# Design review of a minibinder against NAD(+) kinase

The target is NAD(+) kinase from Actinomycetota, or possibly one domain of it.

Target sequence: MDAPSGGATETAVLALNEAVLEKTAAGHTIRLDVALDGAYFTPYAADGLIVATATGSTAYAFSARGPIVEPTHRALLLTPVSPHMLFDRTLILDDDSDVCLTVSGNREAALVVDGRHLGDLQPGDIVRCRASSHVARLVLSGPRDFHAILKAKFGLSDR

Starting binder: GRPEILFFPEVEIMQYEYEDPEAAVEEAEEESRKEGLDDAIIIVLDENGNVVKSNDPEVFEQLNQ

Structure prediction before any mutation:
């Protein structure tokens, strides 16, 4: 990840929904060492690892069997994709959590943010996820009912 | 210097009818300034949830790929 100039703020990328470190198209499972709030937590062995917000809970994280979260809820969701480990559930974190993901093992990982492939990471590369100081405001055309949207999207019964 | 991903910890929903996404951004910015949020990032969505405008061009580009 050499293209951006130096300094943390100059290399920062904003995410609305999620950041994903995942296997490349030709790769096998990847390994990621995870640290939370500066303390080593655990290694993940999986096809990928998703750090999502509530707005991202109905996107890739949902497909990886994470919980649906109402969009205004303040949380980060850490969801493994096809994990090869016993700890296979989403970990729900405070929105101000500091999540560091270090690519380990011997395989590269793709970094994808809000569906955009930003580049590939080599073993030893680190991605840091944390809260922005910015507030996002979503302007919707007309009234929206999140629960009605869920019913329509997933074909849920009225009965 | 490693890549940093910054998530929006607070997402607020503003619901009102608009015909022009540019005007929607301006109105949302004005409302946000009145609330003391001078640097809020405004993201305007259409009926299908597509991002059609933002007051931050990098955010707009990223969300539309």
């Amino acid at each position: 990840m050499d293209a951006p100039s130096g300094g943390a703020t100059e290399t920062a990328v904003l995410a609305l929904n999620e950041a994903v470190l995942e296997k490349t198209a030709a790769g096998h499972t990847i390994r990621l060492d995870v640290a939370l709030d500066g303390a080593y937590f655990t290694p993940y062995a999986a096809d990928g690892l998703i750090v999502a917000t509530a707005t991202g809970s109905t996107a890739y994280a949902f497909s990886a069997r994470g919980p649906i979260v109402e969009p205004t809820h303040r949380a980060l969701l850490l969801t493994p994709v096809s994990p090869h480990m016993l700890f296979d559930r989403t970990l729900i974190l405070d929105d101000d959590s500091d999540v560091c993901l270090t690519v380990s093992g011997n395989r590269e990982a793709a970094l994808v943010v809000d569906g955009r492939h930003l580049g590939d990471l080599q073993p030893g590369d680190i991605v840091r996820c944390r809260a922005s100081s910015h507030v996002a405001r979503l302007v919707l055309s007309g009234p929206r009912d999140f629960h009605a949207i869920l019913k329509a999207k997933f074909g849920l019964s009225d009965r | 210097g490693r890549p940093e991903i910054l998530f929006f910890p607070e997402v607020e929903i503003m619901q009102y009818e608009y015909e022009d996404p540019e005007a929607a951004v301006e109105e949302a910015e004005e409302e946000s300034r009145k609330e003391g949020l001078d640097d809020a990032i405004i993201i305007v969505l259409d009926e299908n949830g597509n991002v059609v405008k933002s007051n931050d061009p990098e955010v707009f580009e990223q969300l539309n790929q």

All structures and binding outcomes here are computed predictions, not measurements.

1. Applied to the starting binder, which is the first template, E10P is predicted to be neutral for binding. Binder E10, in strand 2, forms a salt bridge with target R74. Proline gives that up but still touches target R74 and V135 and keeps the backbone hydrogen bond to A136, which suggests the charge is dispensable. The template stays as it is.

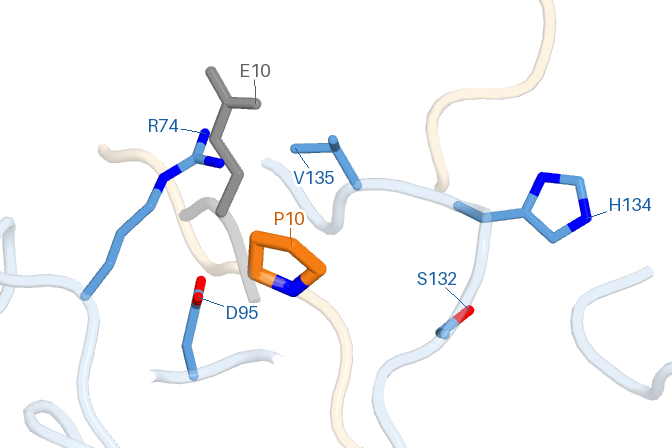
E10P with target R74, D95, S132, H134 and V135; the old side chain is gray, the new one orange and the target residues blue. Throughout, dashed lines are the polar contacts of just the one model drawn; the text goes by what most predictions agree on, which may be fewer bonds.

2. When you put P3Y/P9M into the template, predicted affinity rises sharply. In strand 1, Y3 trades proline's contact with target M1 for a largely hydrophobic patch of T11, L111, L118, L121 and V127, and adds a backbone hydrogen bond to target I126. In the following loop, M9 loses a backbone hydrogen bond to target R74 but reaches A75 and L76. Both swaps plausibly bury more nonpolar surface, though their shares of the gain cannot be separated. This variant becomes the template.

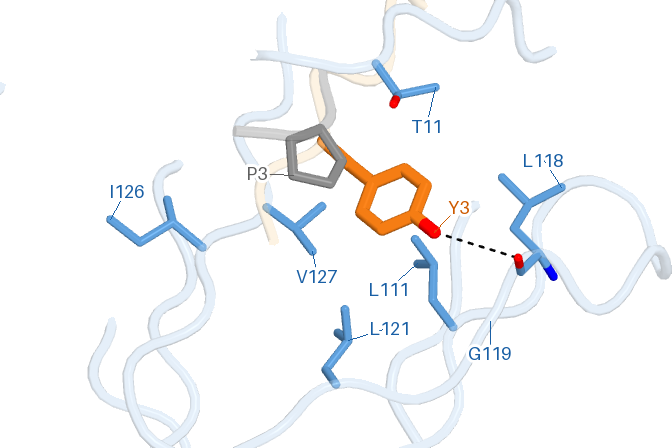
P3Y with target T11, L111, L118, L121, I126 and V127.

3. If F7I is engineered into the template, the target is expected to find it a looser partner. Binder F7, in strand 1, sits among target A15, E18, A19, V51, T53, L76 and C129. Isoleucine keeps the backbone hydrogen bonds but no longer reaches E18, A19, L76 or C129, so it probably underfills a pocket suited to a ring. The template keeps F7.

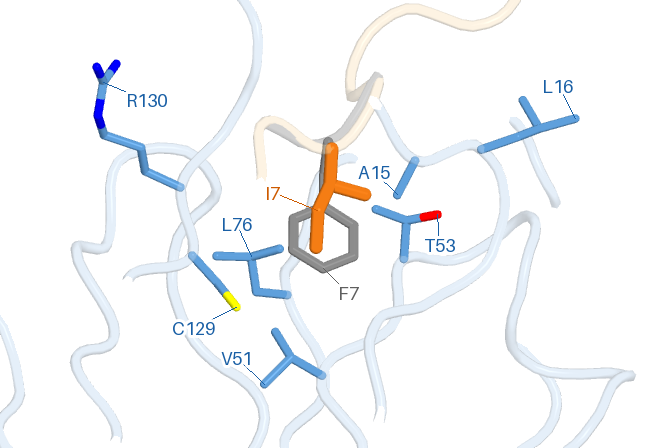
F7I with target A15, V51, T53, L76 and C129.

4. For M9W/E35P, modelled binding deteriorates greatly relative to the template. Binder W9 touches the same target residues as methionine, although neighboring binder E10 loses its backbone hydrogen bond to target A136. In helix 1, P35 gives up the salt bridge to target R137. The lost charge, proline's disturbance of a helix and crowding by tryptophan could each contribute. Neither swap is kept.

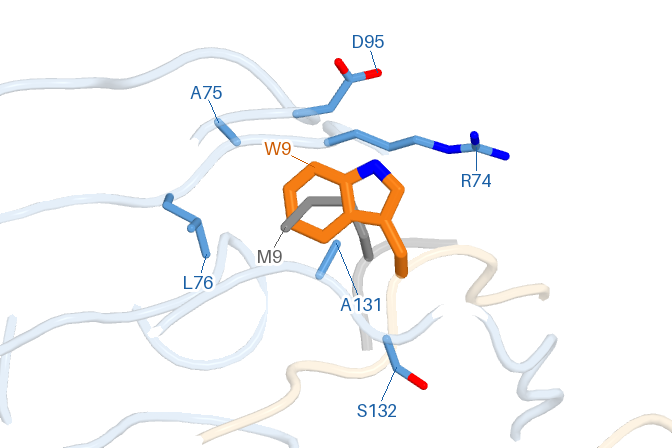
M9W with target R74, A75, L76, D95 and A131.

5. Applied to the template, I43L is predicted to make little difference to binding. This strand 3 residue hydrogen-bonds through its backbone to target R137 and V139 and rests against L138. Leucine preserves all of that and also reaches target L16, to no evident benefit. Either aliphatic shape seems to fit, and I43 stays.

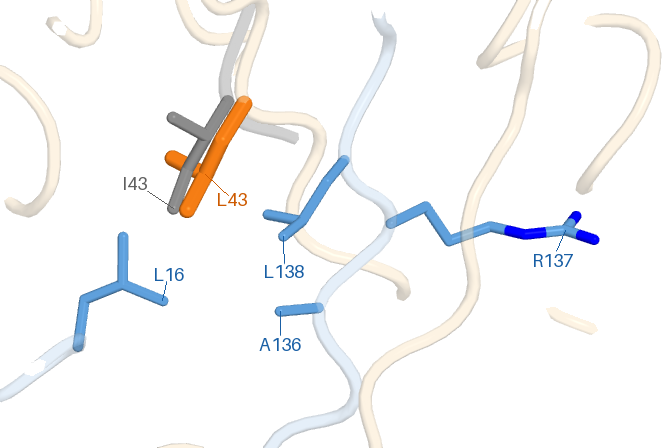
I43L with target L16, A136, R137 and L138.

6. When you put E12Q into the template, predicted affinity rises. In strand 2, glutamine turns a salt bridge with target R137 into a hydrogen bond, adds contact with target V135 and keeps the backbone pairing. Elsewhere, binder A40 meets target R137, and binder E61 forms a salt bridge with target R116. Since binder E35 already pairs with R137, a neutral partner may be easier to bury there than a second acid. This variant becomes the template.

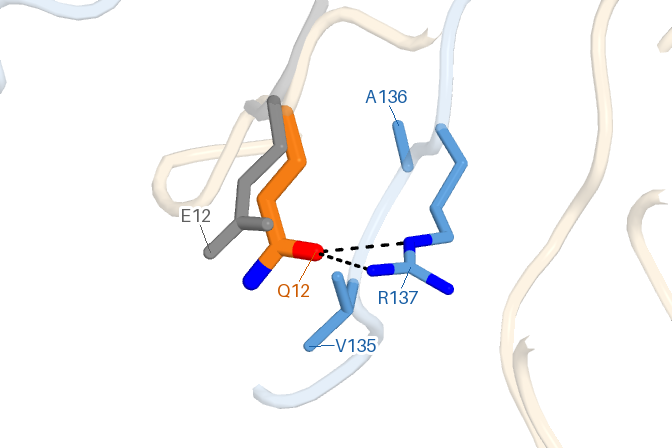
E12Q with target V135, A136 and R137.

7. With R2K engineered in, the binder is expected to be an essentially unchanged partner. Near the binder's N terminus, both residues lie against target E10 and make a backbone hydrogen bond to target T11. Lysine adds another to target T9, but with the charge conserved, the swap appears to matter little. The template keeps R2.

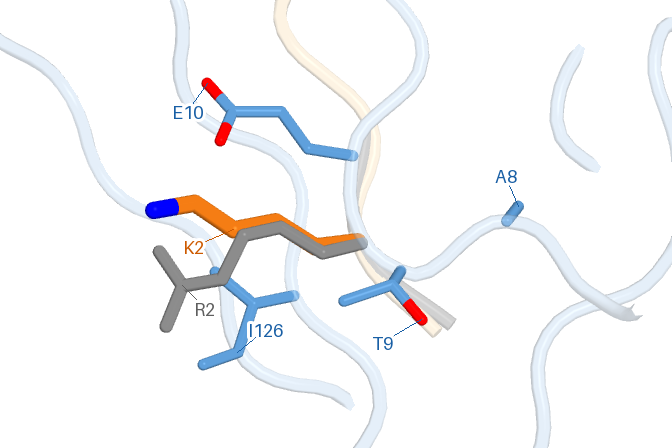
R2K with target A8, T9, E10 and I126.

8. For E4I/F8L, computed binding deteriorates relative to the template. In strand 1, I4 loses the salt bridge to target R130, but also removes a negative charge from beside target E10. In the loop after that strand, L8 keeps contact with target A15, L16 and A136 while losing L14 and H134. The smaller side chain at position 8 is a plausible cause, though the pair does not isolate it. Both swaps are dropped.

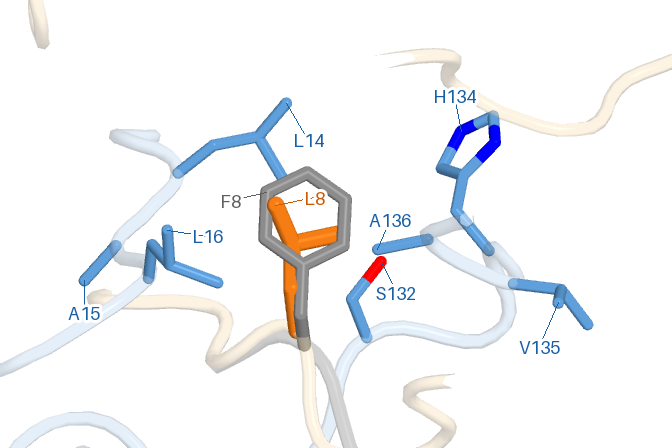
F8L with target L14, A15, L16, H134 and A136.

9. Applied to the template, E35Q/Q65R is predicted to be detrimental to binding. Binder Q35 offers target R137 a hydrogen bond in place of a salt bridge. At the binder's C terminus, R65 still bonds to the backbone of target D114 but no longer to that of G115, and binder E61 loses its bridge to target R116. Both swaps make the binder more positive near target arginines, which may explain the decline. The template is unchanged.

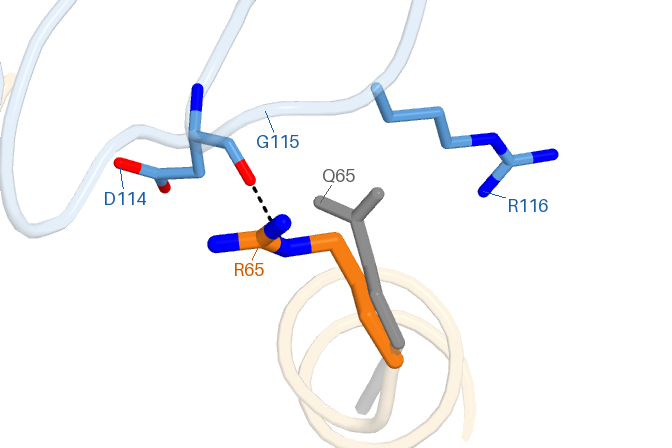
Q65R with target D114, G115 and R116.

10. When you put I42L into the template, predicted affinity holds. Either side chain leans on target R137 from strand 3. Binder Y16 gains a backbone hydrogen bond to target G142, while the bridge from binder E61 to target R116 disappears, suggesting that this bridge is not essential. I42 stays.

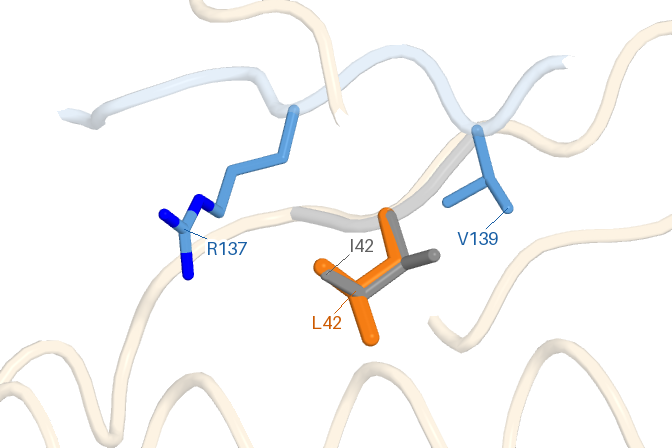
I42L with target R137 and V139.

11. If Y3F/E4Y is engineered into the template, the target is expected to find it much the same partner. Binder F3 loses target L118 but keeps the rest of the hydrophobic patch. Binder Y4 exchanges the salt bridge to target R130 for contacts with target A3, P4 and R128. Unless the swaps offset each other, neither the hydroxyl at position 3 nor the acid at position 4 is needed. Neither swap is carried forward.

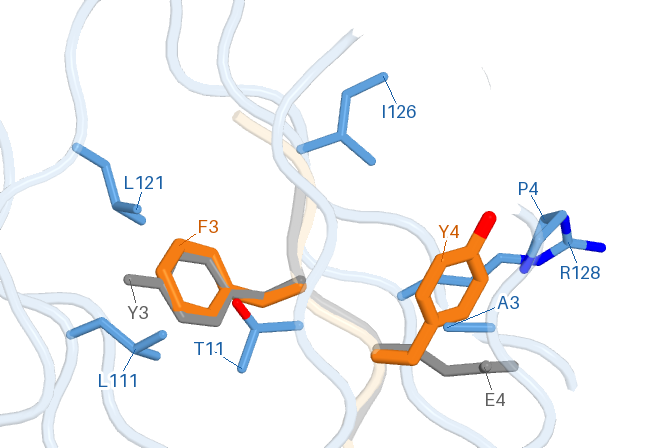
Y3F/E4Y with target A3, P4, T11, L111, L121, I126 and R128.

12. For E35G/Q62N, modelled binding falls below the template's. Binder G35 has no stable contact with the target, so its salt bridge to R137 is gone, and glycine may also loosen helix 1. In helix 2, N62 trades contact with target V13 for a hydrogen bond to target R116. Proline, glutamine and glycine at position 35 all accompany a decline, which points to the glutamate, although it is never replaced alone. The template keeps E35 and Q62.

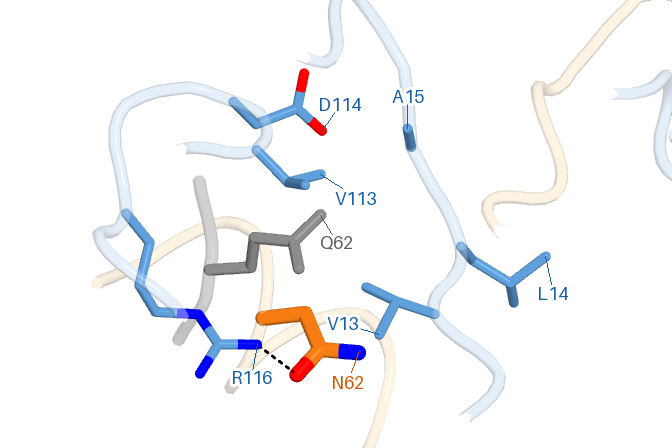
Q62N with target V13, L14, V113, D114 and R116.

13. Applied to the template, E4H is predicted to be neutral for binding. Histidine keeps the backbone pairing with target T11 and V13 and replaces the salt bridge to target R130 with a hydrogen bond. It also removes the acid from beside target E10, so lost attraction and relieved repulsion may roughly cancel. The template keeps E4.

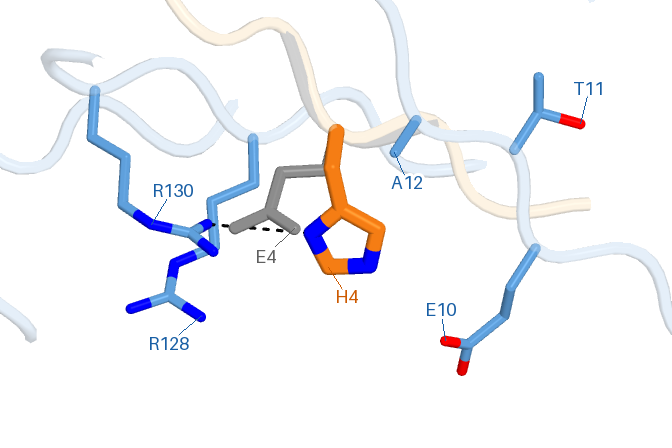
E4H with target E10, T11, A12, R128 and R130.

14. When you put F8K/Q65D into the template, predicted affinity falls steeply. Binder K8 still touches target L14 and L16 but loses the ring's contacts with A15, H134 and A136, and it brings a charge into a mostly nonpolar site. Binder D65 loses the hydrogen bonds to the backbone of target D114 and G115, perhaps repelled by D114. The result agrees with variant 8 in favoring F8, but either swap could be responsible. Both are dropped.

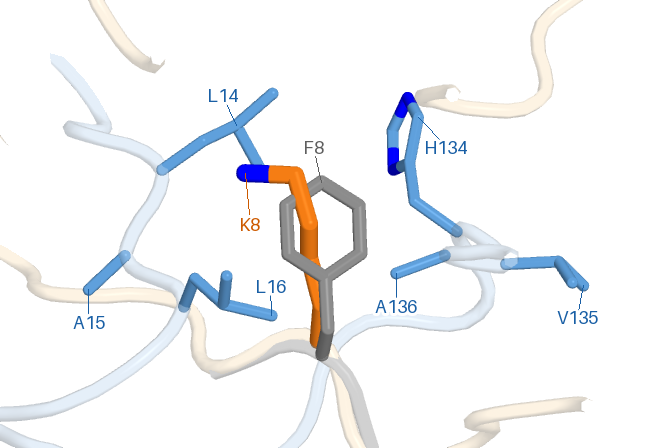
F8K with target L14, A15, L16, H134 and A136.

15. With L6I/M14F engineered in, the binder is expected to be a much looser partner. I6 in strand 1 keeps leucine's contacts and adds target L14, while F14 in strand 2 meets target R137 and V139 as methionine does. These contacts do not explain so large a drop. Binder F8 does lose side-chain contact with target A15 and H134, so the new shapes may disturb the fit indirectly. The template keeps L6 and M14.

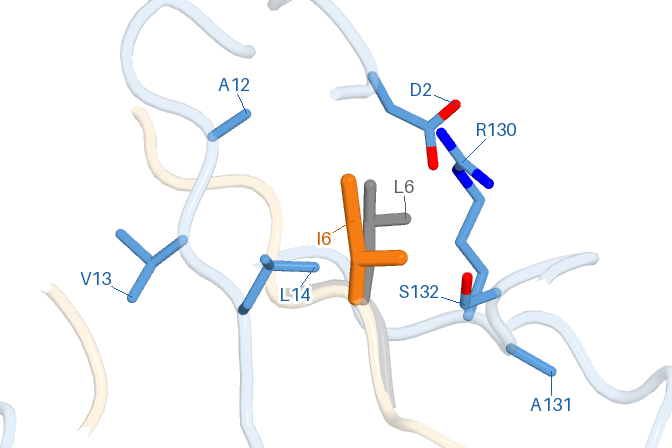
L6I with target A12, V13, L14, R130 and S132.

16. For Y16I, computed binding improves relative to the template. At the end of strand 2, both residues touch target V139 and make a backbone hydrogen bond to L140. Binder V59 gains contact with target L14, while binder Q15 and Y18 lose contacts with target R144 and V139, respectively. These shifts offer no clear explanation, though isoleucine's preference for strands may help. This variant becomes the template.

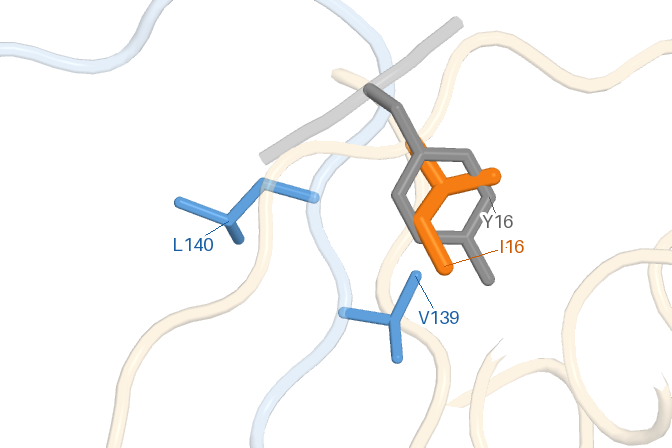
Y16I with target V139 and L140.

The best design overall carries P3Y/P9M/E12Q/Y16I. It is predicted to bind far better than the starting binder, and its interface is modelled with confidence.

Final binder: GRYEILFFMEVQIMQIEYEDPEAAVEEAEEESRKEGLDDAIIIVLDENGNVVKSNDPEVFEQLNQ

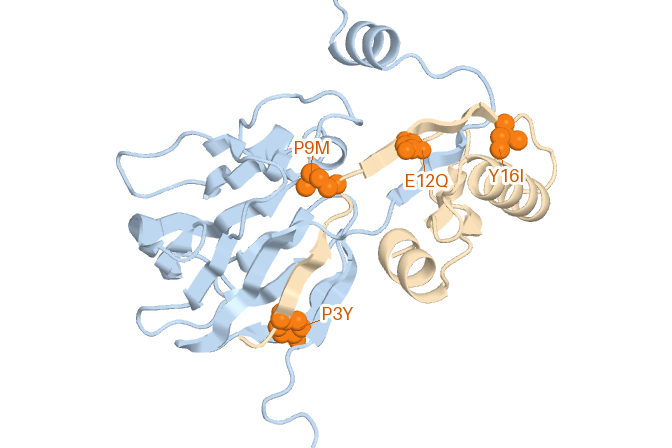
The final complex, with the target pale blue, the binder pale orange and the side chains that differ from the start as orange spheres.

The predictions favor a binder that pairs its backbone with the target's strands. Binder strand 1 runs between target T11 to A15 and I126 to S132, while strands 2 and 3 flank target V135 to L140. On that frame they favor large hydrophobic side chains: an aromatic at binder position 3 for the patch around target L111 and L121, phenylalanine at 7 and probably at 8, and methionine at 9. Of these, only F7 is tested alone. Around target R137, they favor a neutral glutamine at binder position 12 and, on the evidence of paired swaps, glutamate at 35. Isoleucine is preferred to tyrosine at 16.

Binder positions 2, 4, 10, 42 and 43 each tolerate a swap with no predicted gain, so a contact gained or a salt bridge lost need not change the outcome. The predictions argue against shrinking F7, shrinking or charging F8, and removing the acid at 35. They also warrant caution over a charged residue at 65 and over L6I/M14F, which looks conservative and keeps its own contacts yet costs much of the predicted affinity.